The target was the transcription regulator PadR N-terminal domain-containing protein, from bacteria.

Target sequence: MTRTRRPSPQTTTVLHALAAQPATWRYGYGLGLEVGLRAGTLYPILMRLCDRGLLEAVWEDGPPPGRPPRHLYRLTGDGLQLAAATPATAPAEAAPAPARRARLRGAW

Starting minibinder sequence: MDIRLDFKLDKVIFELNSELDKYGKPSKKRKKLFRKLMKIIKKEDPKLYKRLKGYEKIFLNNQ

Predicted structure:
């Protein structure tokens, strides 16, 4: 795990959603609804987290009859560490040094 | 197996369900849309198509 780059706001939202119930395996559809992301944005995030060892993914075992098995997701220990190190609301990576001086005009 | 294909498959299942659920129930329109989408997928990603065929009955019949 490296800290050379901070997660995007969308990735941060996904991390925190998964970290809220760290022992619970999550479906992609339910997760997407919770975080307000379309599949086209959500799944690249999940795959990237998995590639980095921050997320584990398994296929559901024994789904109910008539429903296809779901791919289930949960953060690894490293993923939980990253979630804890990443502030929930602000893109803290660009967080203003408070009291630095905000003399720029509104649009700037 | 191929984890990248697994993620892509789940993404497409999500997208198919989202599009097909506009009709709520099995219908001629739902079936026609599903078959149109599967033809596109067969051309564009044959490995994904093979995996999706295992779910075809669920998409067409009621789920």
């Amino acid at each position: 795990m490296t800290r050379t780059r901070r997660p995007s706001p969308q990735t941060t939202t996904v991390l925190h959603a998964l970290a809220a119930q760290p022992a619970t395996w999550r479906y992609g559809y339910g997760l997407g609804l919770e975080v307000g992301l379309r599949a086209g944005t959500l799944y690249p995030i999940l795959m990237r987290l998995c590639d980095r060892g921050l997320l584990e993914a398994v296929w559901e075992d024994g789904p109910p009859p008539g429903r296809p098995p779901r791919h289930l997701y949960r953060l690894t220990g490293d993923g939980l560490q990253l979630a804890a190190a990443t502030p929930a609301t602000a893109p803290a990576e660009a967080a203003p040094a408070p009291a630095r001086r905000a003399r720029l005009r509104g649009a700037w | 197996m191929d984890i990248r294909l697994d993620f892509k498959l789940d993404k497409v299942i999500f997208e198919l369900n989202s599009e097909l659920d506009k009709y709520g129930k099995p219908s001629k329109k739902r079936k026609k849309l599903f078959r149109k989408l599967m033809k596109i997928i067969k051309k564009e990603d044959p490995k994904l198509y093979k995996r999706l065929k295992g779910y075809e009955k669920i998409f067409l019949n009621n789920q």

All structures and outcomes described here were computed, with no binding measurements behind them.

The first round gave the binder glutamate in place of Lys11, isoleucine in place of Phe14 and leucine in place of Ile58. Predicted affinity fell steeply from that of the starting design. In the binder's first helix, Lys11 and Phe14 had both rested against the target's Ala39 and Tyr43, with Phe14 also reaching Tyr29. The variant could not be placed reliably on the target, so its contacts offered no explanation.

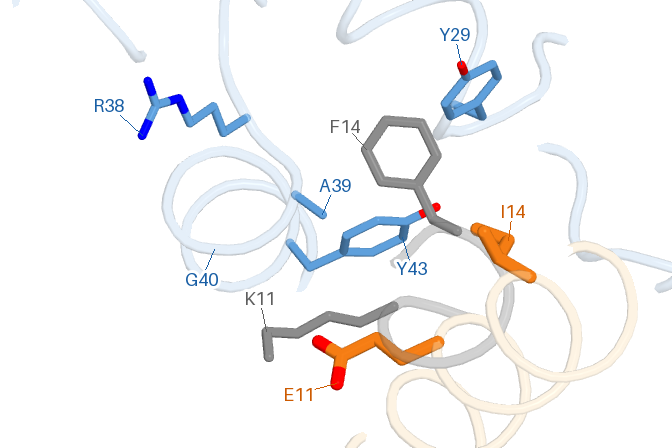
Isoleucine in place of Phe14 and glutamate in place of Lys11, with old side chains gray, new ones orange, and target residues including Tyr29, Ala39 and Tyr43 blue. In every panel, a dashed line is a polar contact in that particular model; the description keeps to bonds found in a majority of the models.

Round two, again from the starting design, put serine in place of Asp6 and alanine in place of Ser18, both in the first helix. The result was a far better predicted binder. Ser6 kept the aspartate's hydrogen bond and packing with target Trp59 and added contact with target His71, suggesting that a small, neutral side chain fitted better there. Position 18 only grazed target Tyr29, before and after. In the binder's third helix, Leu48 now met target Trp59, and Arg51 hydrogen-bonded to the backbone of target Glu60. Neither substitution was tested alone, and both were carried forward in the best design so far.

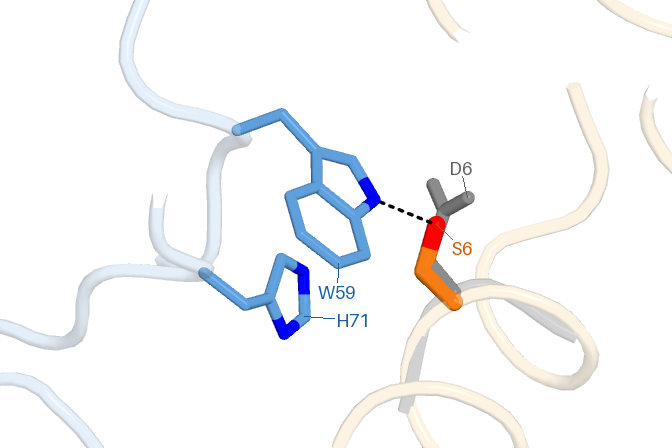
Serine in place of Asp6, beside target Trp59 and His71.

With tyrosine in place of Phe7 and arginine in place of Ile58, the third round's variant greatly underperformed that design in silico. Phe7 had nestled among the target's Leu46, Met47, Cys50, Ala57, His71 and Tyr73, whereas Tyr7 merely brushed target Tyr43. Burying a hydroxyl without a partner is costly, which may have kept tyrosine out of this largely nonpolar pocket. Arg58 also lost the isoleucine's contact with target Trp108.

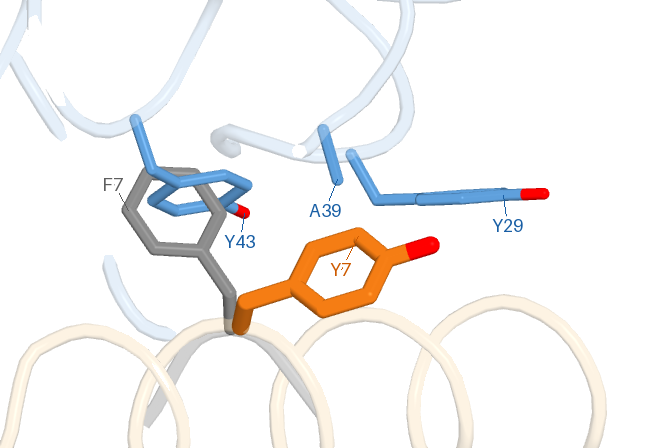
Tyrosine in place of Phe7, with target Tyr29, Ala39 and Tyr43 and the old binder overlaid on the new pose.

Round four tried leucine in place of Phe14, isoleucine in place of Arg51 and valine in place of Ile58. Predicted affinity fell sharply. The Phe14 ring had covered a broad target patch formed by Gly28, Tyr29, Gly32, Arg38, Ala39, Leu42 and Tyr43, of which leucine reached only Tyr29. Ile51 still touched target Pro69 but could not replace the arginine's hydrogen bonds to the backbone of target Glu60 and Asp61. Either loss could have mattered.

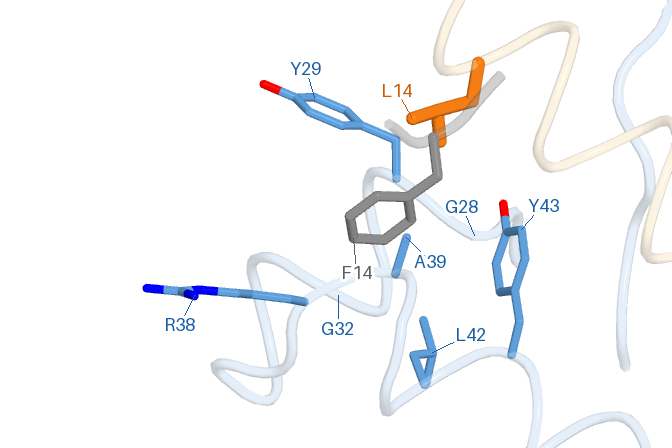
Leucine in place of Phe14, among target residues including Gly28, Tyr29, Ala39 and Tyr43.

In round five, tyrosine in place of Phe14 and aspartate in place of Ala18 made a poorer predicted binder. Tyr14 held on to the target's Gly28, Tyr29, Ala39 and Tyr43 but let go of Gly32, Arg38 and Leu42. Asp18, like the alanine, hardly reached target Tyr29. The ring's looser fit may have contributed, but so may the aspartate, which favors a helix much less than alanine does.

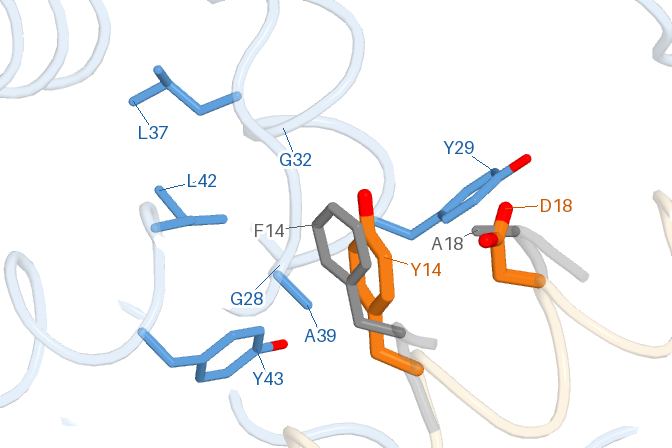
Tyrosine in place of Phe14 and aspartate in place of Ala18, with target Tyr29, Gly32, Leu37 and Tyr43.

The sixth round brought leucine in place of Ser6 and arginine in place of Leu52, and the variant underperformed in silico by a wide margin. Leu6 stayed against target His71 but gave up both the hydrogen bond and the packing with target Trp59, perhaps because it was too bulky to sit as serine had. In the third helix, Leu52 had leaned on target Pro69, while the charged Arg52 found no lasting partner.

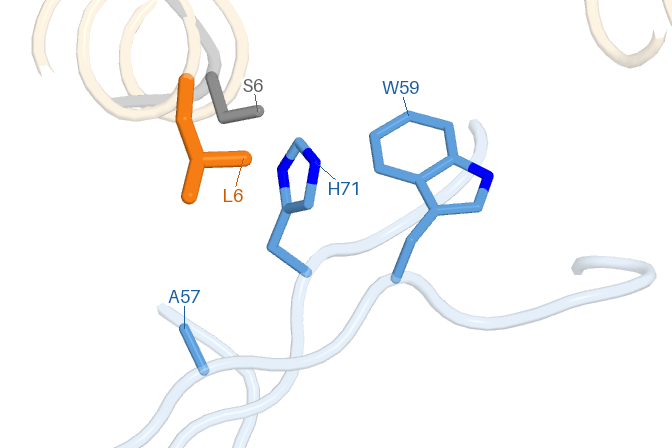
Leucine in place of Ser6, near target Ala57, Trp59 and His71.

Round seven combined isoleucine in place of Phe14, glutamate in place of Asp21 and tryptophan in place of Phe59. This was a much poorer predicted binder. Of the target patch under the phenylalanine, Ile14 retained only Tyr43, consistent with a branched side chain being a poor stand-in for a flat ring. Asp21 had hydrogen-bonded to target Tyr29, and the longer Glu21 lay against target Trp108 instead. Position 59 traded target Trp108 for Pro68.

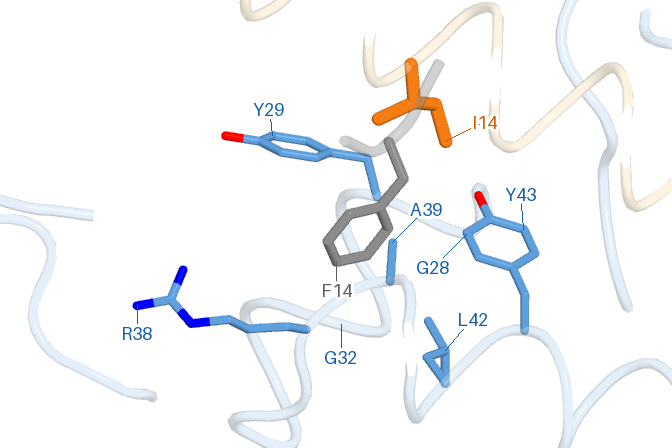
Isoleucine in place of Phe14, with target Tyr29, Ala39, Leu42 and Tyr43.

Next came leucine in place of Arg4, isoleucine in place of Phe7 and glutamate in place of Tyr55. Predicted affinity fell a long way in this eighth round. Leu4 kept contact with target Met47, and Ile7 remained in the nonpolar pocket but no longer reached target Ala57 or His71. Glu55 preserved a hydrogen bond to the backbone of target Gly66 while losing the tyrosine's packing along Gly66, Arg67 and Pro68. The whole binder shifted and Ser6 lost its hydrogen bond to target Trp59, so the cause was hard to localize.

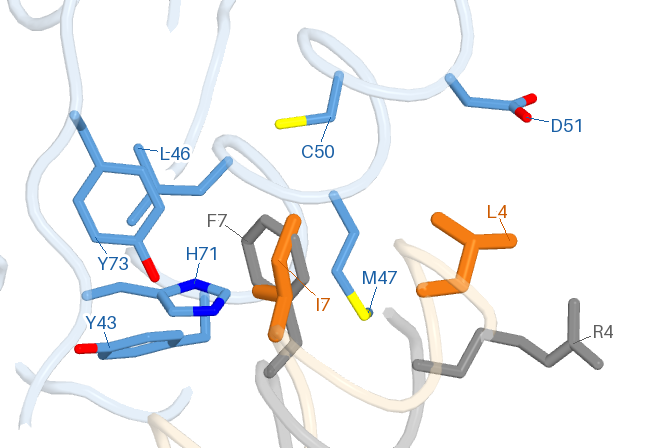
Isoleucine in place of Phe7 and leucine in place of Arg4, with target Leu46, Met47, Cys50 and Asp51.

Tyrosine in place of Arg4 and phenylalanine in place of Arg51 produced a far poorer predicted binder in round nine. Tyr4 lay against target Met47 as the arginine had. Phe51 kept contact with target Pro69, but its ring had no hydrogen-bond donor for the backbone of target Glu60 and Asp61, and the binder again shifted. Together with round four, this suggested that nonpolar contact alone was not enough at this target loop.

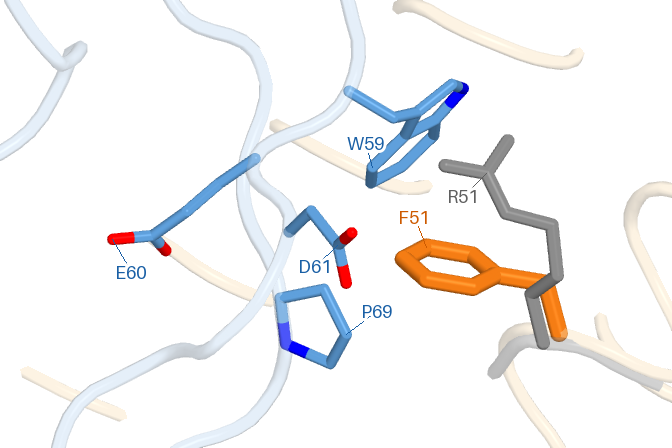
Phenylalanine in place of Arg51, with target Glu60, Asp61 and Pro69 and the old binder overlaid on the new pose.

Round ten introduced alanine in place of Lys11, valine in place of Phe14 and alanine in place of Phe59. In silico, it heavily underperformed the best design so far, still the one from round two. Each side chain became smaller: Ala11 kept target Tyr43 but lost Ala39, Val14 touched only target Tyr29, and Ala59 no longer reached target Trp108. The binder probably buried too little surface as a result.

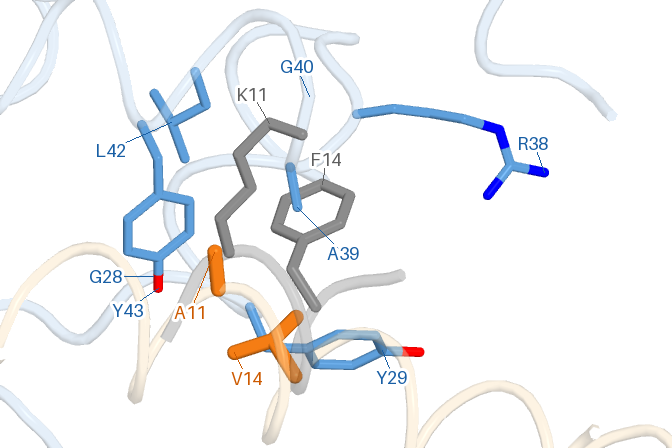
Valine in place of Phe14 and alanine in place of Lys11, near target Tyr29, Ala39 and Tyr43.

The eleventh round put methionine in place of Lys11 and leucine in place of Phe14, and predicted affinity fell greatly. Methionine reproduced the lysine's contacts with target Ala39 and Tyr43, though without its charge. Leucine reached the target's Gly28, Tyr29 and Tyr43 but left the rest of the patch uncovered. The contacts thus pointed toward the missing ring, although the substitutions were not separated.

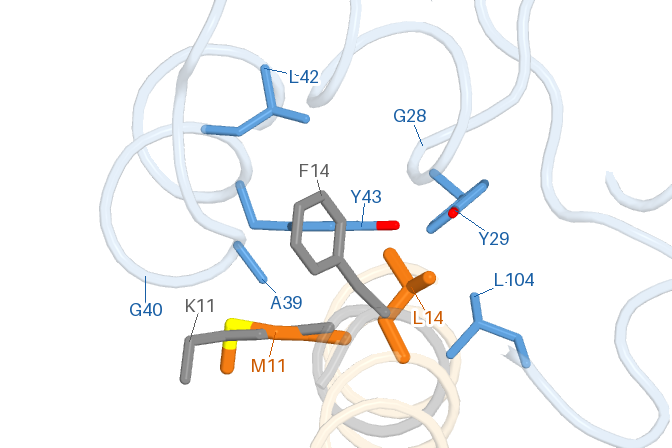
Leucine in place of Phe14 and methionine in place of Lys11, with target Gly28, Tyr29, Ala39 and Tyr43.

Round twelve used valine in place of Arg4, glycine in place of Lys11 and arginine in place of Leu20. A much poorer predicted binder resulted. Arg4 had touched target Met47, Lys11 target Ala39 and Tyr43, and Leu20 target Arg105. No dependable arrangement of the new complex emerged for comparison. Glycine tends to destabilize helices and may have loosened the binder's first one, but that remained conjecture.

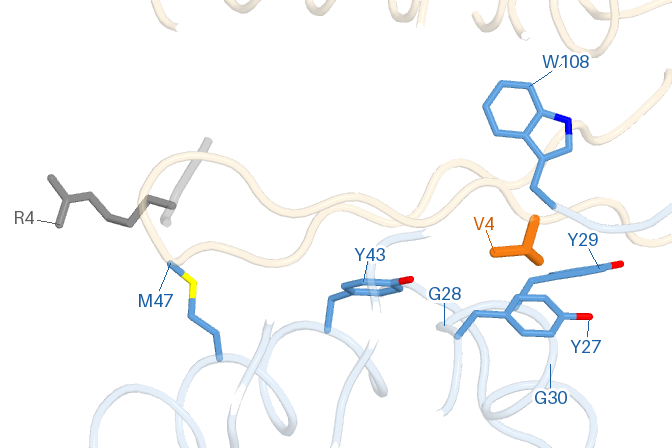
Valine in place of Arg4, with target residues including Tyr43 and Met47 and the variant overlaid on the earlier design's pose.

With isoleucine in place of Leu20 and lysine in place of Arg51, predicted affinity was essentially unchanged in round thirteen. Ile20 lost contact with target Arg105. Lys51 stayed against target Pro69 and exchanged the arginine's backbone hydrogen bonds for a salt bridge with target Asp61. Unlike isoleucine and phenylalanine, lysine kept a positive charge beside this acidic loop, which plausibly explained why it was tolerated. Neither substitution was kept.

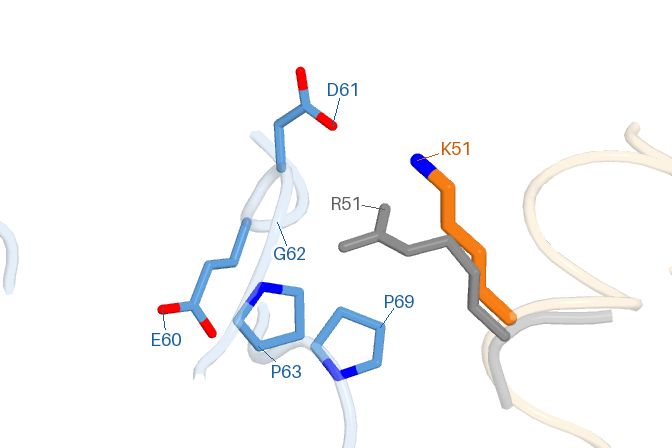
Lysine in place of Arg51, beside target Glu60, Asp61 and Pro69.

Round fourteen tested methionine in place of Phe7, alanine in place of Asp10 and methionine in place of Leu48. The variant severely underperformed in silico. It had no trustworthy modelled position, leaving only the old contacts as a guide. Phe7 had filled the nonpolar pocket, Leu48 had rested on target Trp59, and Asp10 had hydrogen-bonded to target Tyr43 and Tyr73. A carboxylate is a good acceptor for tyrosine hydroxyls, a role that alanine's methyl group could not fill.

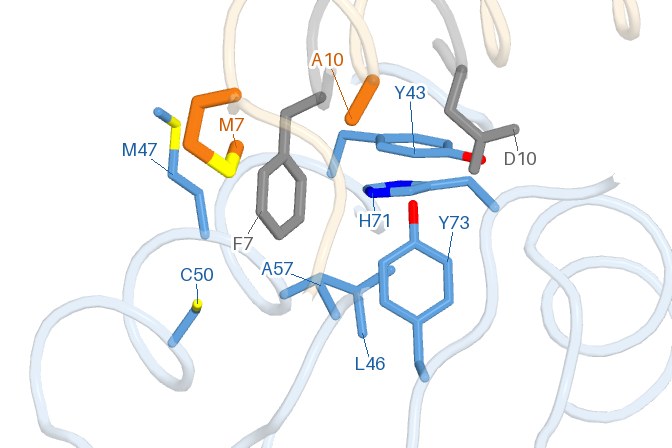
Methionine in place of Phe7 and alanine in place of Asp10, with target Tyr43, Met47, His71 and Tyr73 and the variant overlaid on the earlier design's pose.

In round fifteen, the binder received methionine in place of Phe7, glutamine in place of Asn17 and valine in place of Ile41. Predicted affinity rose. Met7 touched only Leu46, Met47 and Tyr73 in the target pocket, Gln17 met target Tyr29 as asparagine had, and position 41, in the second helix, still made no stable contact. These contacts did not explain the gain, but adjustments elsewhere may have: Ile3 reached target Ala57, Leu52 met target Trp59, and Tyr55 hydrogen-bonded to the backbone of target Pro69, although some other contacts were lost.

All three substitutions were carried forward in the new best design so far. Since methionine was acceptable at position 7, the previous round's fall more likely arose from its other substitutions, particularly the loss of Asp10.

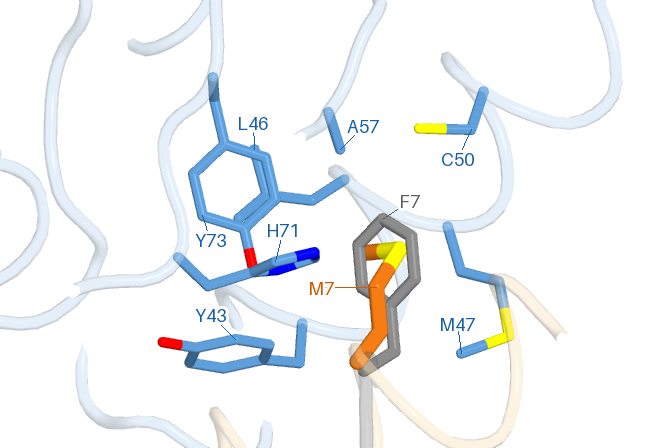
Methionine in place of Phe7, among target Leu46, Met47, Cys50 and Tyr73.

Round sixteen put alanine in place of Ser6, phenylalanine in place of Met7 and tyrosine in place of Phe14. It performed about as well in silico as the best design so far. Ala6 lay against target Trp59 and His71 without the serine's hydrogen bond, hinting that small size mattered more than that bond. Phe7 recovered target Cys50, Ala57 and His71. Tyr14, unlike in round five, covered the whole patch and hydrogen-bonded to the backbone of target Leu37. Gains and losses may have cancelled, and none of these substitutions was kept.

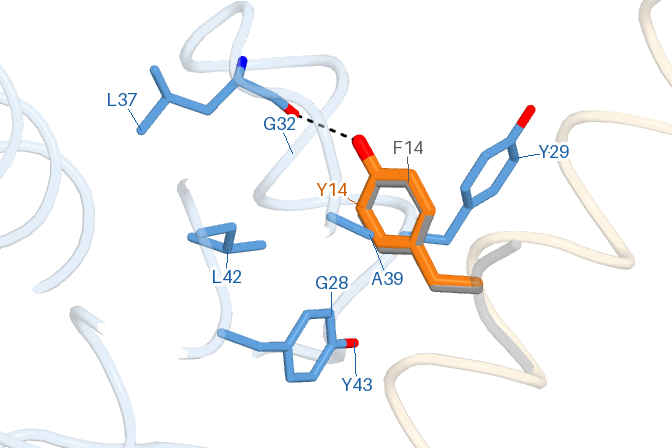
Tyrosine in place of Phe14, with target Tyr29, Gly32, Leu37 and Tyr43.

The best design overall came from round fifteen and was a far better predicted binder than the starting design, with a confidently modelled interface. It carried serine in place of Asp6, methionine in place of Phe7, glutamine in place of Asn17, alanine in place of Ser18 and valine in place of Ile41.

Final sequence: MDIRLSMKLDKVIFELQAELDKYGKPSKKRKKLFRKLMKIVKKEDPKLYKRLKGYEKIFLNNQ

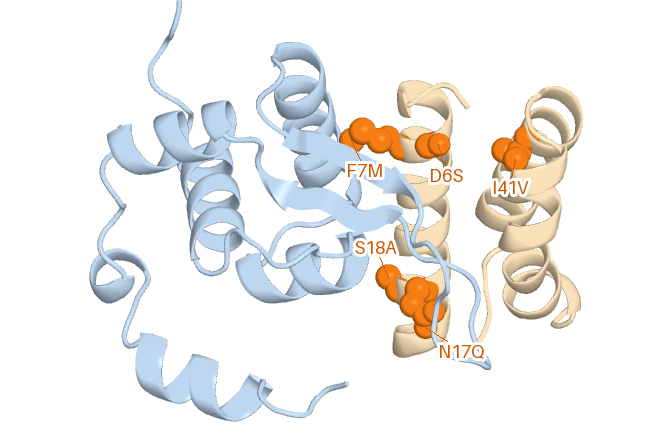
The whole final complex, with the target pale blue, the binder pale orange and the side chains that differ from the start as orange spheres.

Because substitutions always came in groups, the preferences at single positions were inferences. The predictions favored a binder whose first helix carried most of the interface. Position 14 called for an aromatic ring, most dependably phenylalanine, across the target patch around Tyr29, Ala39 and Tyr43. Position 7 suited methionine or phenylalanine in the pocket lined by target Leu46, Met47 and Tyr73. Alongside these, the favored designs had a small, neutral residue at position 6 against target Trp59 and His71, aspartate at 10 to bond with target Tyr43 and Tyr73, and lysine at 11. On the third helix, they had arginine or lysine at 51 facing target Glu60 and Asp61, with Leu48, Leu52 and Tyr55 covering target Trp59, Pro68 and Pro69.

The predictions disfavored designs with an aliphatic residue at binder position 14, tyrosine or isoleucine at 7, a bulky leucine at 6, alanine at 10, a nonpolar residue at 51, or a charged one at 52 or 55.